How does a small helical protein grip a surface where acidic side chains lie beside methionines, aromatic rings and a loop of glycines? Charged groups are costly to strip of water, greasy ones favor burial, and glycine offers little but backbone. That was the problem posed by this site on a Knr4/Smi1-like domain-containing protein from Burkholderiales. Every structure and effect on binding described here was computed, not measured in a laboratory.

Here was the target: MTIQLPTVYRAFIDTNGLFEGFAVLSGEERYVILWGEDEVATANSEMDVDVYAPGFVAFAGNGGGEIYAFDAVGAVFMLPMIGMEPEAAIKVADDFLELARGFQRAVSSGK

And here was the starting minibinder, 67 residues long: PLTEEEAEELLKIIEPVFEELIEKDLFIEVRDVYIKAQNKIKIPELRKKLRRLFIKAMRKINKKLKQ

Structure prediction before any mutation:
Amino acid sequence: MTIQLPTVYRAFIDTNGLFEGFAVLSGEERYVILWGEDEVATANSEMDVDVYAPGFVAFAGNGGGEIYAFDAVGAVFMLPMIGMEPEAAIKVADDFLELARGFQRAVSSGK
Amino acid sequence: PLTEEEAEELLKIIEPVFEELIEKDLFIEVRDVYIKAQNKIKIPELRKKLRRLFIKAMRKINKKLKQ
């Protein structure tokens, strides 16, 4: 199976580096830990994503028991790692750019 | 936040801890241990190693749940 990642995801990382922090979308705050592109293939293989949630490619985690994944058209879903199945997917964003627009910068001390 | 040496020592023991918890079907505790370790380890490369160990643990958990 060939894992395909959206061009905008790769471009974001190339430009900004990896992100870890909160994303706020539609009034909902979600923690996001982006994985590097070099990690994605290994992580998907180790989680057997193509077995438990076919059609998804995981690319980030939330620091707990959930991961974020692209579907076939690049929409972003959240999936549980325990009991992973397509029916448990929760849509988070229409694409990576929408997700990234929600990324919150670290709070400045403002001294 | 752990020093590099302390974090490396934690990583050595965390895989056996995950294995013991999984054997006892204490799956929520695996997640809790991972979250606590992630909060203590700030060095990016060591956080990546921790993530790999947690993913392997979750794979084992999912296999048990499918039985």

The binder's second helix faced the target's glycine loop, Gly63 to Gly65, while its third ran across the acidic and hydrophobic residues. Each round made a change to the best design so far, which I'll call the parent.

## Round 1: Arg31Leu

What Arg31Leu did to predicted binding was leave it about as it was. In the second helix, leucine lay against the target's Gly64 just as arginine had, while binder Tyr34 lost touch with target Gly63. The positive charge seemed dispensable, but the starting design remained the parent.

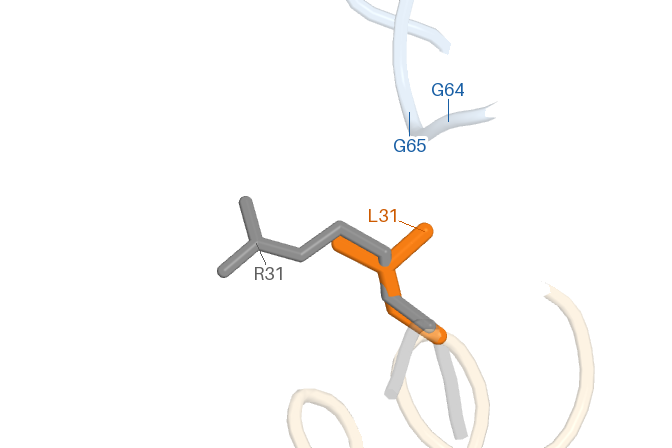
Arg31Leu, with the old side chain in gray, the new one in orange, and target Gly64 and Gly65 in blue. Dashes in these pictures mark polar contacts in a single prediction; only those that persist from model to model count as bonds in the text.

## Round 2: Ile55Val

Modelled binding for the Ile55Val variant seemed level with the parent's. In the third helix, isoleucine had touched target Ala43, Glu46 and Met47; the shorter valine gave up Ala43. Contacts elsewhere came and went, perhaps offsetting one another, and the change was set aside.

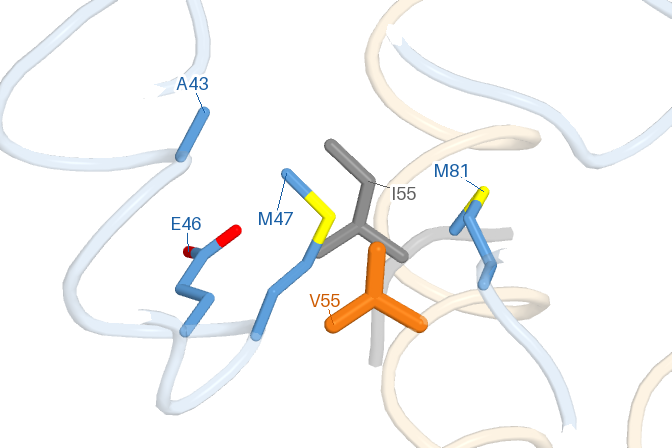
Ile55Val beside target Ala43, Glu46, Met47 and Met81.

## Round 3: Ile35Thr

Ile35Thr left predicted binding essentially unchanged. Isoleucine in the second helix had rested on target Gly64, whereas the smaller, polar threonine only grazed the loop. Binder Gln38 also lost its hydrogen bond to the target's Gly63 backbone, suggesting that neither contact was essential. Isoleucine stayed.

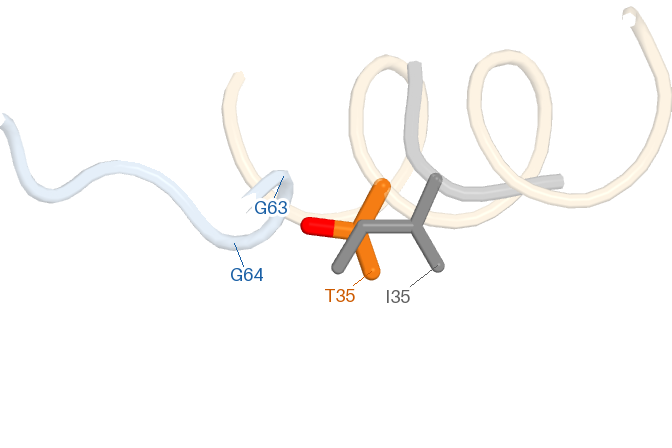
Ile35Thr beside target Gly63 and Gly64.

## Round 4: Arg59Glu

With Arg59Glu present, the binder's grip was expected to hold. This third-helix arginine had formed a salt bridge with target Asp48 and a hydrogen bond to the backbone of target Glu46. Glutamate lost both and put a negative charge near that aspartate. The contacts did not explain this tolerance, and the parent stood.

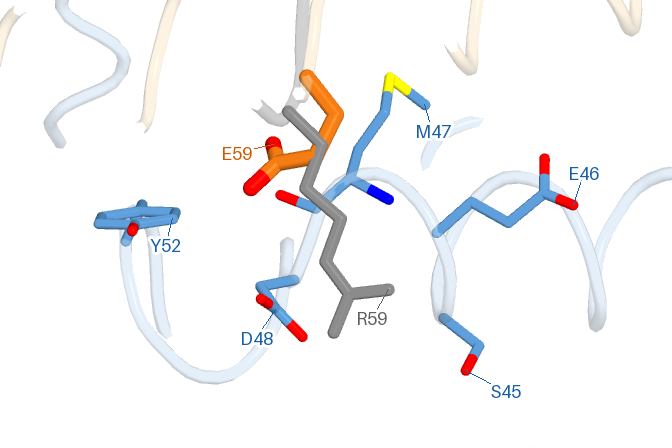
Arg59Glu with target Glu46, Asp48 and their neighbors.

## Round 5: Ile35Asn

Ile35Asn did little to computed binding. Asparagine preserved isoleucine's contact with target Gly64, although binder Gln38 again lost its hydrogen bond. With two polar replacements tolerated, position 35 apparently did not need a hydrophobic side chain. This change was not kept either.

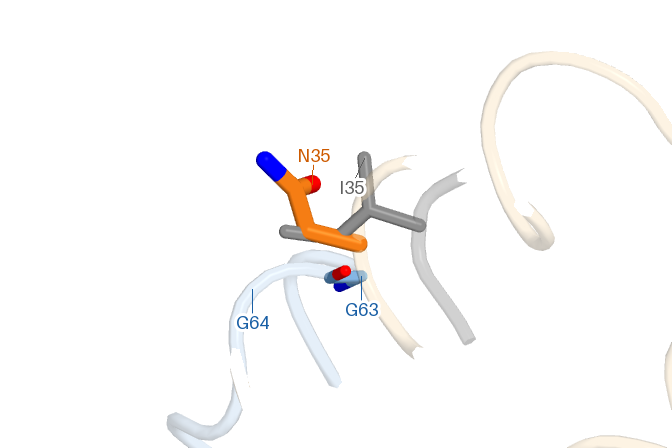
Ile35Asn next to target Gly63 and Gly64.

## Round 6: Phe54Glu

Predicted affinity for Phe54Glu was on a par with the parent's. From the third helix, glutamate leaned on target Met81 as the ring had, possibly through its methylene groups. An aromatic side chain seemed optional here, though phenylalanine was retained.

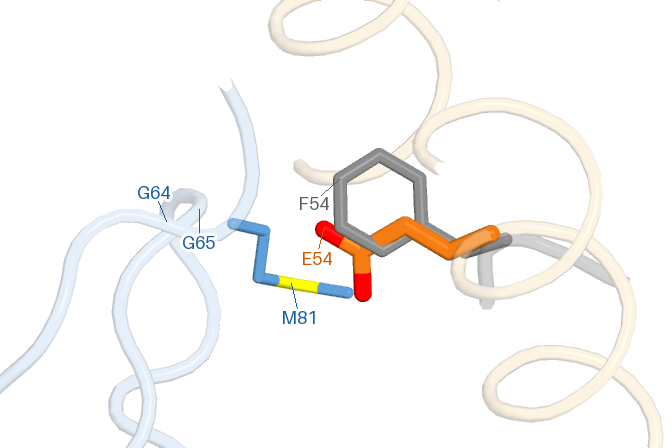
Phe54Glu with target Gly64, Gly65 and Met81.

## Round 7: Gln38Tyr

Gln38Tyr left modelled binding much the same. This second-helix position traded its hydrogen bond to the target's Gly63 backbone for packing against target Ile33 and Gly63. The ring's broader surface may have repaid the lost bond, but the parent was not replaced.

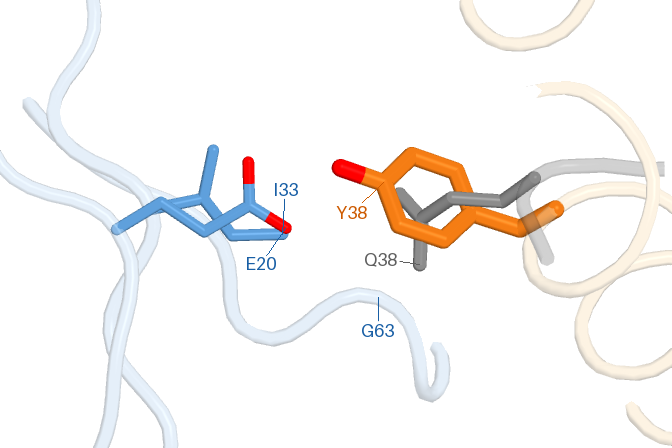
Gln38Tyr among target Glu20, Ile33 and Gly63.

## Round 8: Tyr34Phe

With Tyr34Phe, the binder's hold was predicted to stay about the same. Tyrosine in the second helix had touched target Gly63, and the change removed only its hydroxyl. The variant could not be placed reliably on the target, so its contacts were uncertain and the result deserved caution. Tyrosine remained.

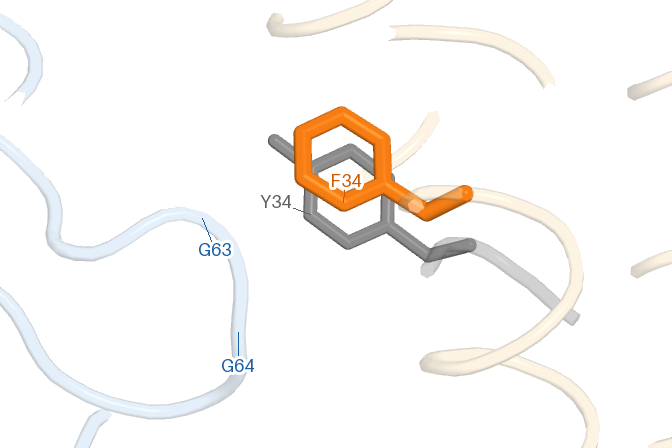
Tyr34Phe with target Gly63 and Gly64.

## Round 9: Lys66Arg

What Lys66Arg did to predicted binding was strengthen it. Near the end of the third helix, lysine had lain against target Tyr52. Arginine kept that contact and added a hydrogen bond to the backbone of target Met84. Its longer reach and several hydrogen-bond donors probably let it do both jobs at once. This variant became the parent.

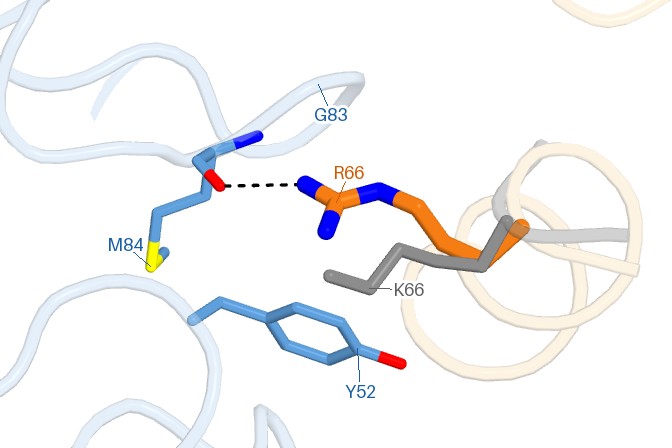
Lys66Arg beside target Tyr52, Gly83 and Met84.

## Round 10: Gln38Asn

Computed binding strength for Gln38Asn seemed lower than for the new parent. Asparagine carries glutamine's amide on a shorter stalk and might have fallen short of the target's Gly63 backbone. Yet tyrosine had given up that hydrogen bond without penalty, and this variant yielded no trustworthy bound structure, so the cause remained open. The change was dropped.

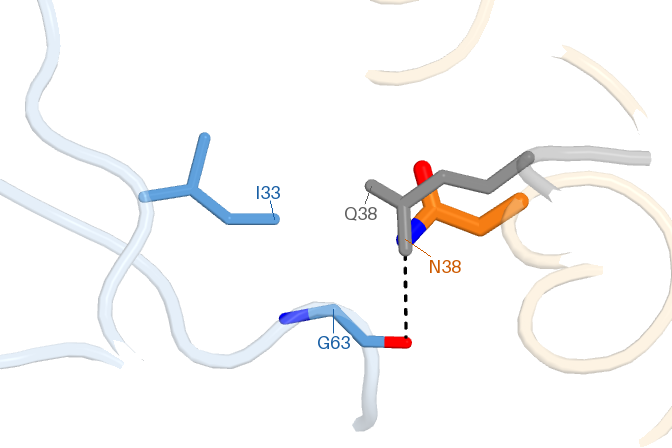
Gln38Asn with target Ile33 and Gly63.

## Round 11: Arg31Ile

Arg31Ile greatly strengthened predicted binding. Where arginine had touched only target Gly64, isoleucine settled against Gly64, Gly65 and Ile82, spanning two target loops. The gain came even though binder Arg59 lost its hydrogen bond to the target's Glu46 backbone.

Remember that leucine, on the earlier parent, had reached only the target's Gly64 and brought no benefit. Greasiness alone was therefore an unlikely explanation; isoleucine's branching close to the backbone may have fitted this spot better. The change was carried forward with Lys66Arg.

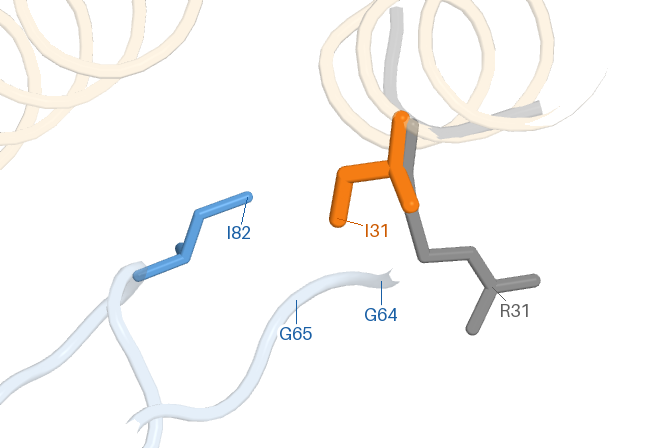
Arg31Ile with target Gly64, Gly65 and Ile82.

## Round 12: Ile55Arg

With Ile55Arg present, the binder's hold was predicted to tighten greatly. Isoleucine had offered only hydrocarbon to target Ala43, Glu46 and Met47. Arginine still touched the alanine and methionine, extended to target Trp35 and Glu39, and formed salt bridges with both Glu39 and Glu46.

Trimming this position to valine had made little difference. The likely advantage of arginine was its double character: a long stem to cover nonpolar surface and a positive tip to pair with the acids. It joined the parent.

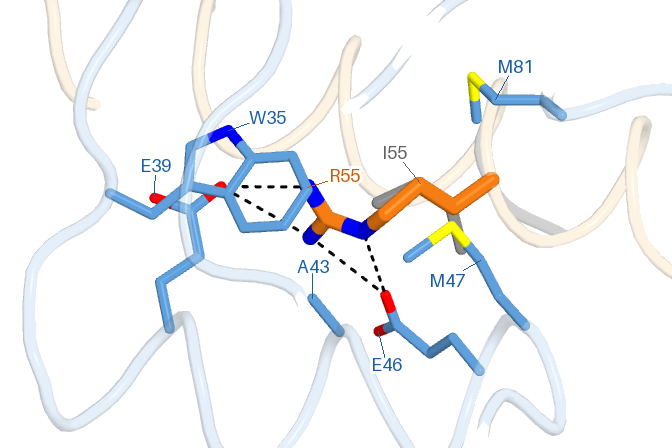
Ile55Arg among target Trp35, Glu39, Ala43, Glu46 and Met47.

## Round 13: Tyr34Phe

Tyr34Phe, tried now on this parent, did little to predicted binding. Both rings merely brushed target Gly63 and Gly64, so the hydroxyl probably contributed little. Binder Ile31 lost its contact with target Gly64 at no evident cost, and the change was not adopted.

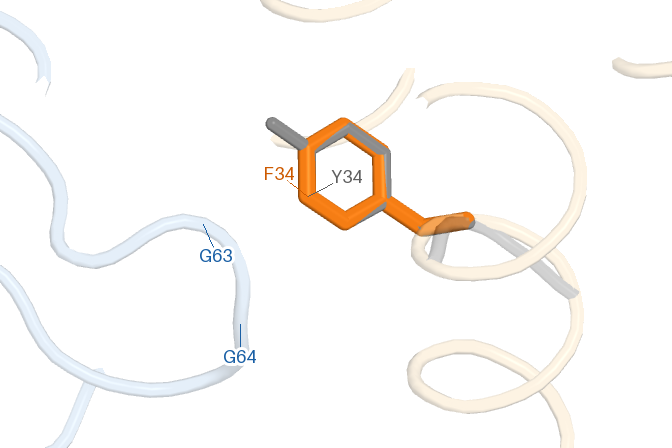
Tyr34Phe in this later round, beside target Gly63 and Gly64.

## Round 14: Lys48Val

Modelled affinity for Lys48Val seemed level with the parent's. In the third helix, valine kept lysine's contact with target Glu39 but gave up the salt bridge to target Asp38, and binder Arg55 slipped off target Trp35. The bridge may have been worth little, as often happens where water competes for the charges. Lysine stayed.

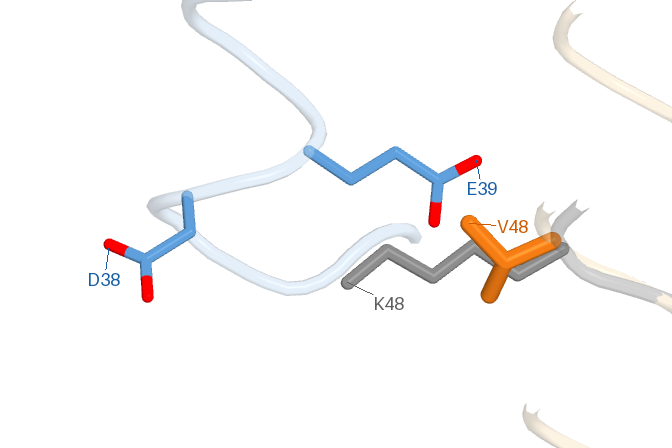
Lys48Val next to target Asp38 and Glu39.

## Round 15: Phe54Gln

Phe54Gln left computed binding about unchanged. In this parent the ring had rested on target Gly64 and Met81; glutamine kept the methionine contact and hydrogen-bonded to the glycine's backbone. As with glutamate earlier, a polar residue seemed able to stand in for the ring without bettering it, so the parent stood.

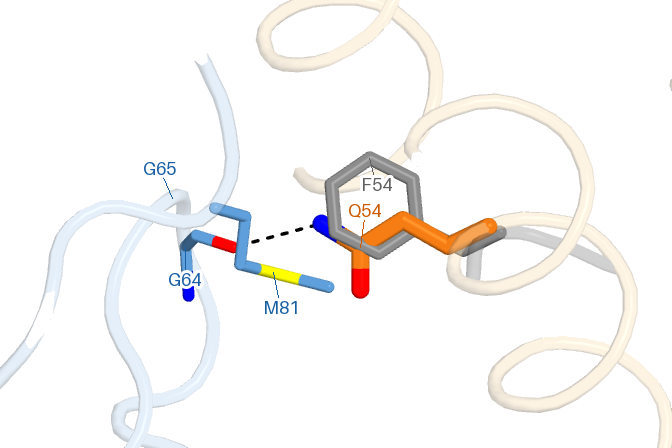
Phe54Gln beside target Gly64, Gly65 and Met81.

## Round 16: Arg59Gly

With Arg59Gly, the binder's grip was expected to hold steady. Removing the side chain erased the salt bridge to target Asp48 and left only a glancing approach to target Glu46 and Met47. Binder Lys63 paired with that aspartate instead and may have compensated, although the earlier tolerance of glutamate suggested that the bridge mattered little anyway. The change was not kept.

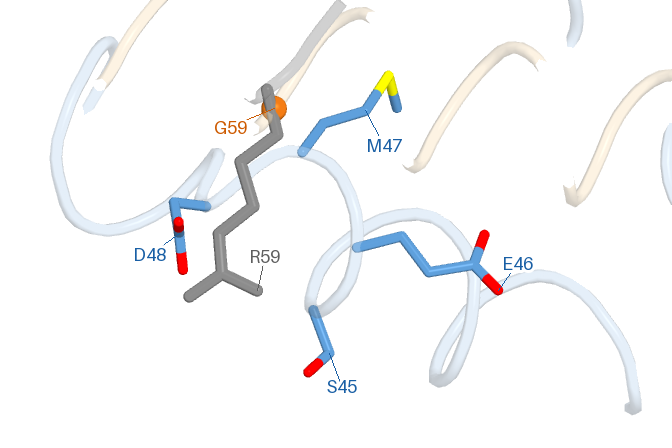
Arg59Gly with target Ser45, Glu46, Met47 and Asp48.

## The design and the site

The best design combined Arg31Ile/Ile55Arg/Lys66Arg and was predicted to bind far better than the starting one.

Its sequence was: PLTEEEAEELLKIIEPVFEELIEKDLFIEVIDVYIKAQNKIKIPELRKKLRRLFRKAMRKINKKLRQ

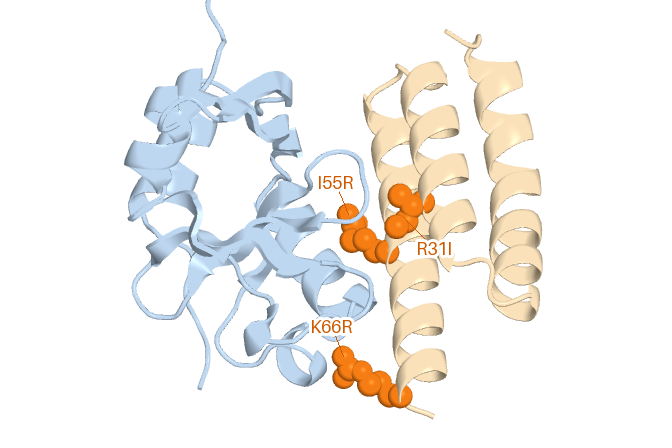
The whole final complex, with the target in pale blue, the binder in pale orange, and the side chains changed by Arg31Ile/Ile55Arg/Lys66Arg as orange spheres.

So what did this target want? The predictions favored side chains that engaged several features at once. At binder position 31, that meant a hydrophobic residue shaped like isoleucine, spanning the target's glycine loop and Ile82. At 55, it meant arginine, covering nonpolar surface while pairing with target Glu39 and Glu46. At 66, with a smaller gain, it meant arginine reaching both target Tyr52 and the Met84 backbone.

Around these, binder Met58 and Ile61 covered the target's Met81 and Ile82 patch, binder Asn62 bonded to the nearby backbone, and binder Arg47, Arg51 and Arg52 paired with target glutamates. None of those was varied, so their importance rested on the modelled contacts alone.

Binder positions 34, 35, 48, 54 and 59 tolerated the replacements tried, without benefit. The change to avoid was asparagine at 38, though its predicted penalty went unexplained. The predictions also cautioned against valuing every salt bridge alike: positive charge paid off where the same side chain also lay against the target's nonpolar or aromatic surface.